# Tuning a minibinder against a CopG family protein

The surface this binder covers is a largely helical stretch toward the C-terminal end of a ribbon-helix-helix CopG family protein from Sinimarinibacterium flocculans. It mixes leucines, methionines and aromatic rings with polar and charged side chains. The binder, 66 residues long, lays two helices against it.

Target sequence: MPDIHARDPDDLVHGRVLEYARRSGKTVSQAVRELLARGLDASSGEVIDAVALAQQVHARIAALDGRIPANADYFRAMLLTLLEDVMLTRQIAALMKPEIVQKAQQNARAAFDQMVREGTL

Starting binder sequence: SKVWIILFKNSIKNLKYILKELKKKLKELEDSDDNDEDMKKKVKKYIKQVKKRIKISKQFLAKLTQ

A model of the two together, with the target as the first chain:
């Protein structure tokens, strides 16, 4: 059962991400990077489960909340915006055609690869 | 904030592609005589939502690139 925090209405997995970082001996930043990579890999060959990816990204934000600098609310708003965009993409794909989700997956993989190549992640 | 810039650029790219596909779908529905008013209403609603998401995401991108 999740601990609900005032700053995170979707904090369903808050403790799990923090535990992952602690259990893995990684900084929170390293854990976020790894979880993003896993989410992208899980969806690279099939129709993306945008809900699962968005939930993983949101959970990393929730896990970082107590350790994020003074603009945590702005950081949260940015991630929620991206989450909502992904979920809307999934809803529209269900209405129209799976190629929309596949294209979004390809674009996300390219963006992730760029981040890894540039050392930003 | 380079990661955030890349994420928002990617999101806007995907949303623009989706908007294009939604507009194509709406035109097909308007040209058809099959009287699928529920689908037309749903597509029009999604077009409005996607446009709003593009605007919001561009606002974040603009602030990140100041």
């Amino acid at each position: 059962m999740p601990d609900i925090h005032a700053r995170d209405p979707d904090d369903l997995v808050h403790g799990r991400v923090l535990e992952y970082a602690r259990r893995s001996g990684k900084t929170v930043s390293q854990a976020v990077r790894e979880l993003l990579a896993r989410g992208l890999d899980a969806s690279s060959g099939e129709v993306i489960d945008a809900v699962a990816l968005a939930q993983q990204v949101h959970a990393r934000i929730a896990a970082l909340d107590g350790r994020i600098p003074a603009n945590a609310d702005y950081f949260r708003a940015m991630l929620l915006t991206l989450l909502e965009d992904v979920m809307l993409t999934r809803q529209i794909a269900a209405l129209m055609k799976p190629e929309i989700v596949q294209k979004a997956q390809q674009n996300a993989r390219a963006a992730f690869d760029q981040m890894v190549r540039e050392g930003t992640l | 904030s380079k990661v955030w810039i890349i994420l928002f650029k990617n999101s806007i790219k995907n949303l623009k592609y989706i908007l294009k596909e939604l507009k194509k779908k709406l035109k097909e529905l308007e040209d058809s005589d099959d009287n699928d008013e529920d689908m037309k209403k749903k597509v029009k609603k999604y077009i409005k939502q996607v446009k709003k998401r593009i605007k919001i995401s561009k606002q974040f991108l603009a602030k990140l690139t100041q």

All structures and binding outcomes here come from computer prediction, and none has been measured. Each round makes substitutions in the parent sequence, meaning the best design so far. Target residues are identified as such, and all other positions belong to the binder.

## Contacts along both helices

Problem: In round 1, does K13R, in helix 1, make predicted binding tighter or looser than that of the parent sequence?

Solution: Neither; it is predicted to bind about as well. Arginine rests against target N107 just as lysine does, keeping a long, positive side chain there. Binder Y46 gains a hydrogen bond to target Q91, but the substitution is not kept.

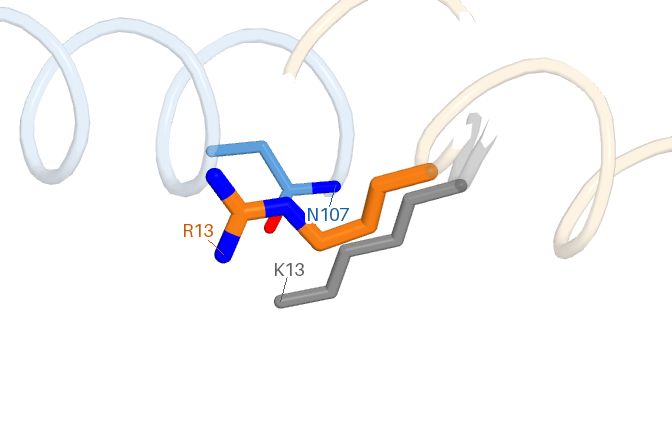
K13R beside target N107, with the old side chain gray, the new one orange and target residues blue, as in all close-ups. Only one of the repeated predictions is pictured each time, with dashes for its possible hydrogen bonds; the text follows the consensus of the predictions, so the two can differ.

Problem: How does L7S/L22D, in helix 1, change predicted binding?

Solution: It erodes it. In the parent sequence, L7 touches target L82, and L22 touches target I92 and M96. The variant has no reliable placement on the target. Putting polar groups against these oily surfaces is a plausible cause, though either substitution could be responsible.

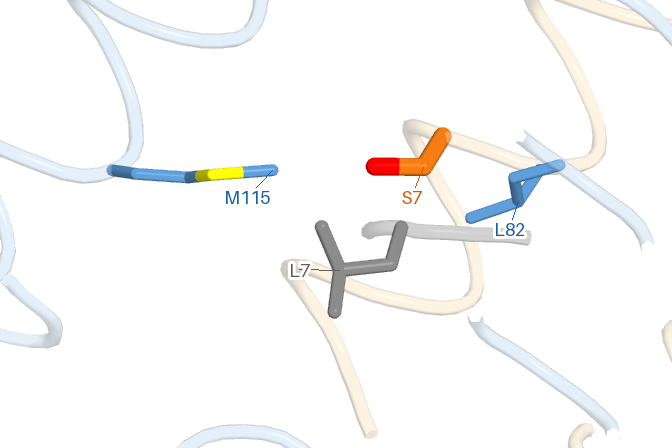
L7S with target L82 and M115.

Problem: Is F60L/L64I, near the end of helix 2, a predicted improvement?

Solution: No, it is a step backward. The F60 ring spans target Y74, A77, M78 and T81, whereas leucine reaches only M78 and T81. Position 64 meets target M78 either way. The lost coverage points to F60L, although the pair is not separated.

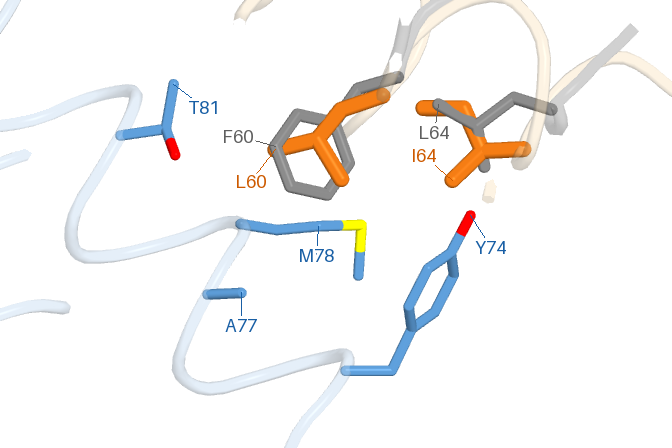
F60L/L64I with target Y74, A77, M78 and T81.

Problem: With one substitution in each helix, does L7I/Y46D leave predicted binding better or worse?

Solution: Worse, and the model cannot place the variant with confidence. Isoleucine preserves the oily character of L7, next to target L82, but changes its shape. Aspartate replaces a ring lying across target L88, I92 and L95 with a short, charged group, which seems the harsher change.

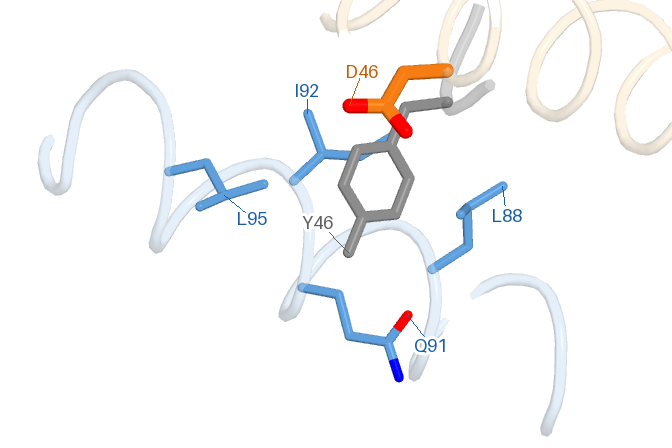
Y46D with target L88, Q91, I92 and L95.

Problem: Is Y46E/I56A, in helix 2, predicted to bind more strongly?

Solution: No, it appears to bind more weakly. Glutamate keeps the contact with target I92 but loses L88 and L95, while position 56 only grazes target T81 before and after. Both acidic replacements of Y46 come with a partner substitution, but together they suggest that this patch prefers a broad, uncharged side chain.

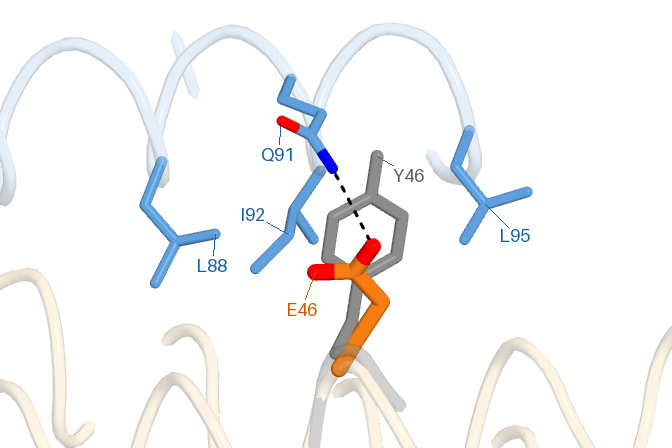
Y46E with target L88, Q91, I92 and L95.

## The acidic patch and the flanks of helix 1

Problem: Is R53H, in helix 2, a stronger or a weaker predicted binder than the parent sequence?

Solution: A stronger one, and it becomes the parent sequence. Arginine forms salt bridges with target E84 and D85 and a hydrogen bond to the backbone of target T81. Histidine gives these up, sits against target E84, D85 and L88, and hydrogen bonds to D85. A compact polar ring may suit this boundary between acidic and oily surface better than a long, flexible charge.

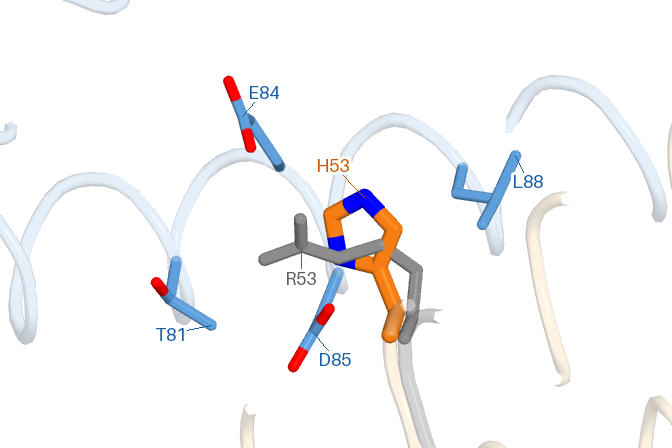
R53H with target T81, E84, D85 and L88.

Problem: Does the model have Y17V/K25E, in helix 1, binding more tightly or more loosely?

Solution: Far more loosely, with no dependable bound arrangement. In the parent sequence, Y17 leans on target I100 and K103, and K25 on target M96. Valine is smaller and less comfortable in a helix, and glutamate reverses a charge, but their effects cannot be told apart.

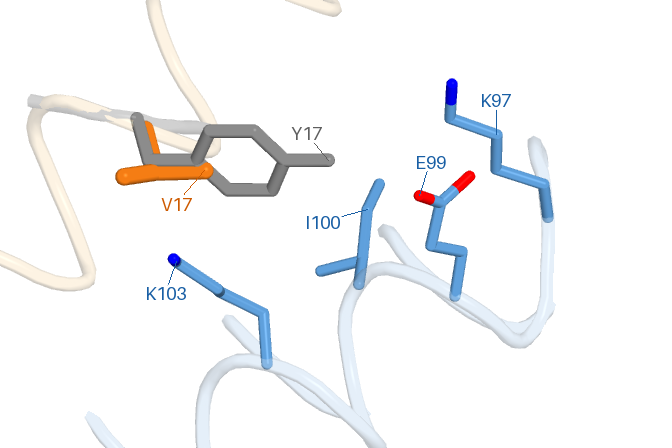
Y17V, with the variant laid onto the earlier design's pose, near target K97, E99, I100 and K103.

Problem: What does V3N/E21D, also in helix 1, do to predicted binding?

Solution: It leaves it much as it is. Asparagine retains valine's contacts with target M115 and T120 and adds hydrogen bonds to T120, including its backbone. The shorter D21 keeps the salt bridge to target K97 but no longer nestles against it, and binder Y17 loses target I100. Gains and losses may cancel, and neither substitution is kept.

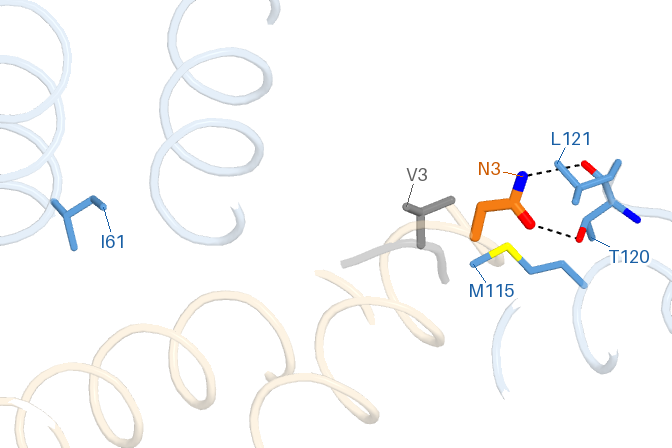
V3N with target I61, M115, T120 and L121.

Problem: Is S1D/K13P, in the opening loop and helix 1, predicted to improve on the parent sequence?

Solution: No, it is a large step backward. Position 1 has no lasting target contact in either form. Proline loses lysine's contact with target N107, and distant binder F60 loses target T81. Proline cannot donate a backbone hydrogen bond, so a distorted helix is the likely explanation.

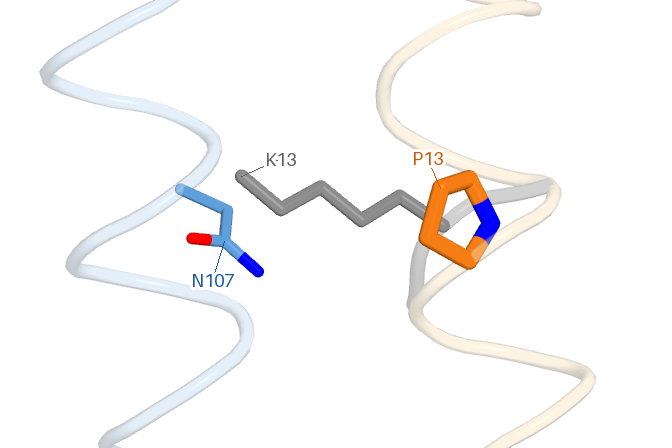
K13P beside target N107.

## Around the edge of the interface

Problem: Is predicted binding better or worse with K42E, in helix 2?

Solution: Neither; it looks about equal, and K42 stays. Both side chains touch target L95. The contact probably uses the carbon stem they share, leaving the charge at the tip unimportant.

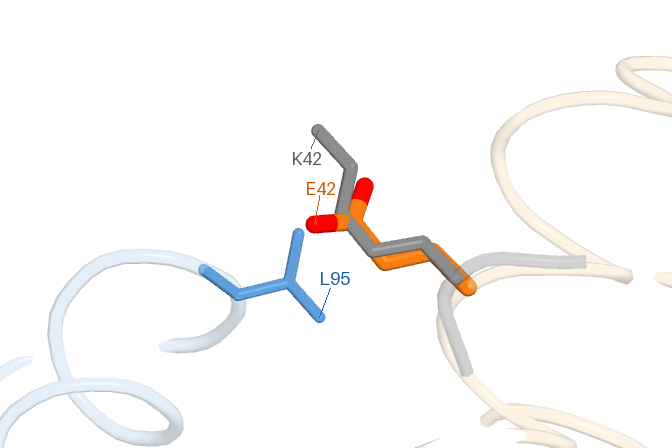
K42E beside target L95.

Problem: Is V3M/K63H, at opposite ends of the chain, expected to bind more strongly?

Solution: Yes, it appears to, and both substitutions enter the parent sequence. Methionine keeps valine's contact with target M115 but drops T120, while histidine takes over from lysine against target Y74. A ring beside that tyrosine could be favorable, but the contacts do not explain the gain or assign it to either position.

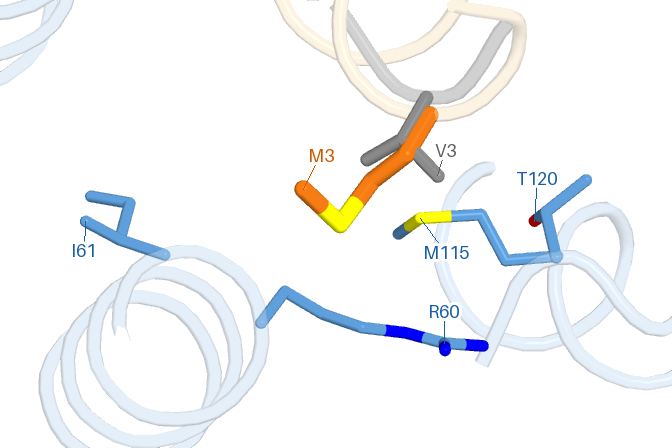
V3M with target R60, I61, M115 and T120.

Problem: Does K13R/Q49E, with a substitution in each helix, give a stronger or a weaker predicted binder?

Solution: Neither; it binds equivalently in the model and is set aside. Arginine again matches lysine at target N107. Glutamate, nearly the same shape as glutamine, preserves the contact with target L88, and its charge brings no evident cost.

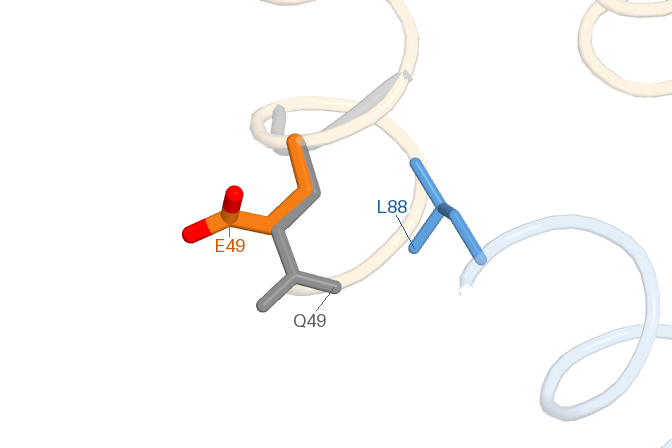
Q49E beside target L88, with the old binder laid onto the new pose.

## The middle of the binding face

Problem: Would F8T/S57N, which alters both helices, be expected to bind more tightly or more loosely?

Solution: More tightly, and the pair is carried forward. F8 lies against target M78, T81 and L82, whereas threonine makes no persistent contact. Asparagine maintains serine's hydrogen bond to target D85, and binder E21 settles against target K97. Removing the ring might let the helices seat better, or asparagine might reach its partner more easily; the contacts leave this open.

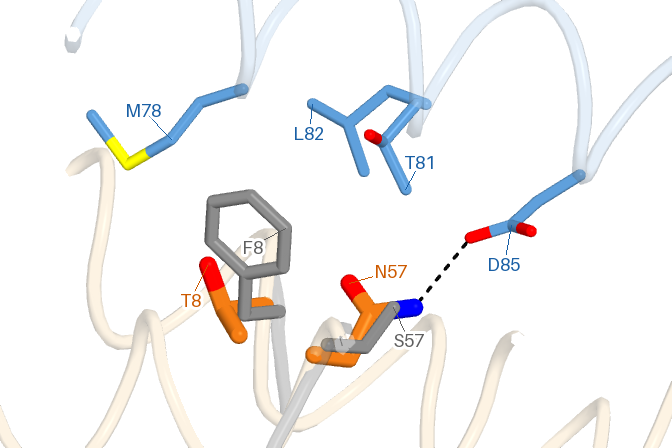
F8T/S57N with target M78, T81, L82 and D85.

Problem: How does predicted binding respond to I18Y/L22A, in helix 1?

Solution: It erodes severely, and no convincing complex emerges. In the parent sequence, I18 fits against target T89, I92 and I100, with L22 alongside on target I92 and M96. Tyrosine may crowd the first site, while alanine may underfill the second. Both pairs that replace L22 fare poorly, though neither isolates it.

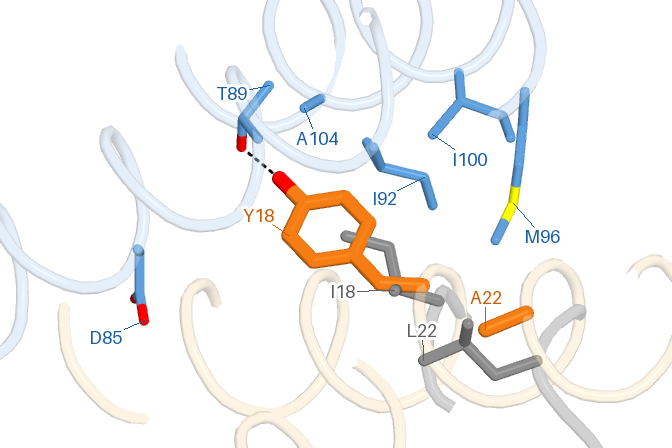
I18Y/L22A with target D85, T89, I92, M96, I100 and A104.

Problem: Does K2N/Y17D, in helix 1, count as a predicted improvement?

Solution: No, it is on par and is not adopted. Position 2 touches target T120 as either residue. Aspartate gives up tyrosine's contacts with target I100 and K103 and just brushes N107, and binder E21 stops resting on target K97. The ring thus looks dispensable in this background, so its loss alone is a doubtful explanation for the Y17V/K25E result.

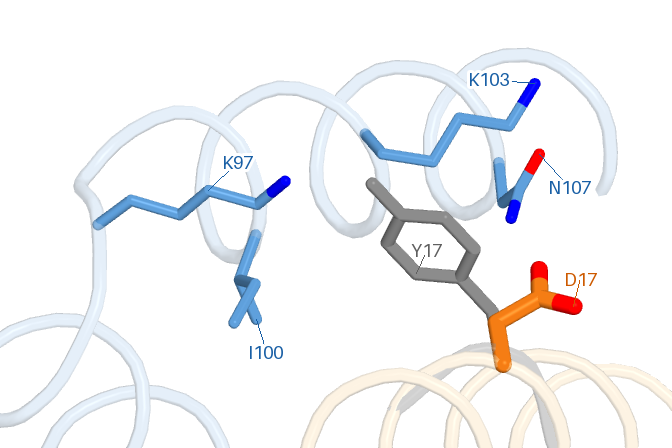
Y17D with target K97, I100, K103 and N107.

## The target surface around M78 and D85

Problem: Does M3V/W4F, early in helix 1, leave predicted binding better or worse?

Solution: Neither; it looks about equal, so the parent sequence stands. Valine keeps target M115 and regains T120. Tryptophan covers target F75, M78, L79 and L82, and phenylalanine covers a similar patch, exchanging target L79 for I61. Restoring valine at no clear cost hints that K63H mattered more in the earlier pair, without proving it.

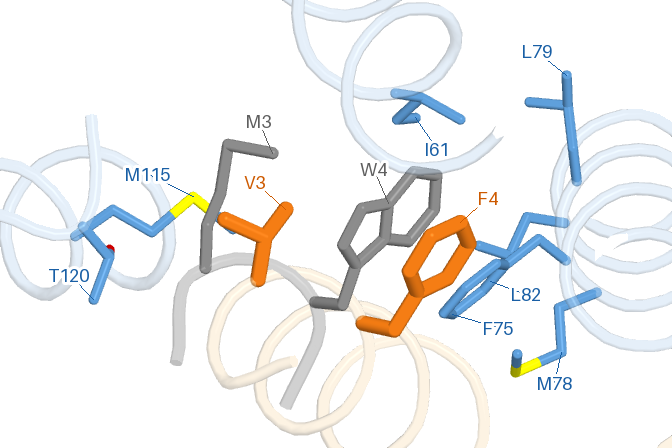
M3V/W4F with target I61, F75, M78, L79, L82, M115 and T120.

Problem: Is W4F/I18V, in helix 1, predicted to bind more strongly?

Solution: No, it appears comparable and is not kept. Here phenylalanine reproduces tryptophan's contacts with target F75, M78, L79 and L82. Valine holds on to target I92 but loses T89 and I100. Position 18 apparently tolerates a modest trim that keeps it branched and hydrophobic.

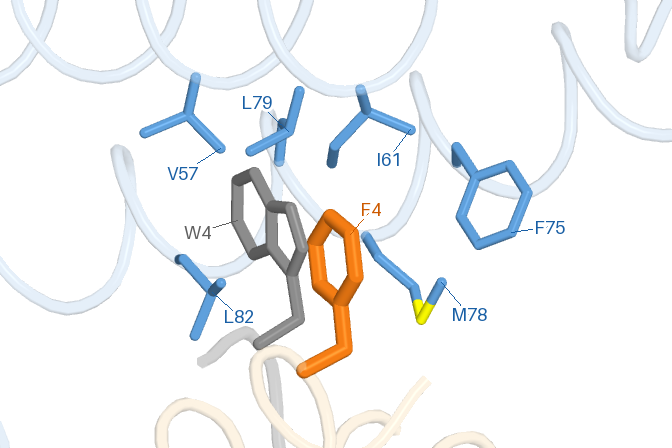
W4F with target V57, I61, F75, M78, L79 and L82.

Problem: Which describes W4I/N57A, with a change in each helix: a stronger predicted binder or a weaker one?

Solution: A much weaker one. Isoleucine touches target F75 and M78 but misses L79 and L82, and alanine cannot make asparagine's hydrogen bond to target D85. Binder F60 also loses target A77 and T81, and binder L64 loses target M78. Either substitution could be loosening this whole end of the interface.

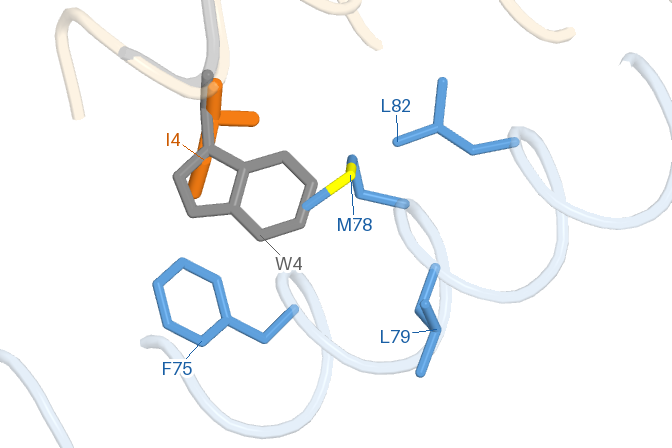
W4I with target F75, M78, L79 and L82.

Problem: Does L15K/I56L, again spanning both helices, tighten or loosen predicted binding?

Solution: It loosens it greatly. Where leucine simply rests against target D85, K15 forms a salt bridge, and position 56 loses its faint touch on target T81. Meanwhile binder N57 loses its hydrogen bond to target D85, binder W4 loses target L79, and binder F60 loses target T81. Lysine may compete for the aspartate and disturb the surrounding fit, although I56L could contribute.

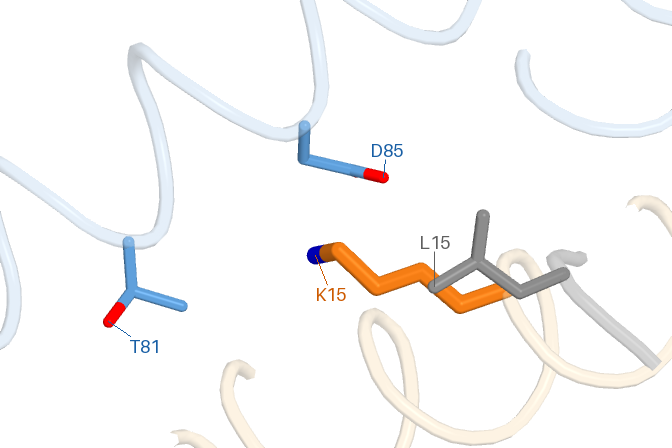
L15K with target T81 and D85.

## What this target wants from a binder

The best design carries V3M/F8T/R53H/S57N/K63H. It is predicted to bind far better than the starting design, and its interface is modelled with confidence.

Final binder sequence: SKMWIILTKNSIKNLKYILKELKKKLKELEDSDDNDEDMKKKVKKYIKQVKKHIKINKQFLAHLTQ

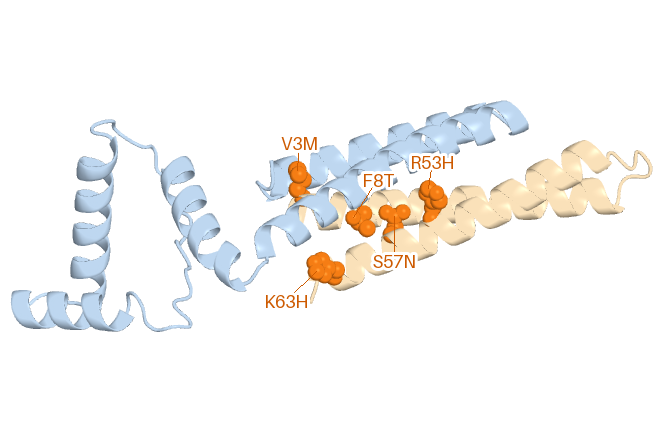
The whole final complex, with the target pale blue, the binder pale orange and side chains that differ from the start shown as orange spheres.

The predictions favor broad hydrophobic coverage of two target patches. Around target Y74, F75, M78 and L82, that means tryptophan or phenylalanine at binder position 4 and phenylalanine at 60, supported by L7. Around target L88, I92, L95 and M96, it means tyrosine at 46, leucine at 22, and isoleucine or valine at 18. Most of this evidence comes from paired substitutions, so individual assignments are tentative.

Between the patches, the predictions favor compact hydrogen bond donors around target D85: histidine at 53 and asparagine at 57, alongside the unchanged S11, with leucine kept at 15. Only R53H improves predicted binding as a lone substitution. N57 arrives together with the small T8, and H63 together with M3. Positions 2, 3, 42 and 49 appear more forgiving, and 13 accepts lysine or arginine.

The modelled results argue against charges on the oily patches, losing the rings at 4, 46 or 60, proline inside helix 1, and lysine at 15. A new salt bridge or hydrogen bond is not enough to make a design better, and is best judged together with what happens to the contacts around it.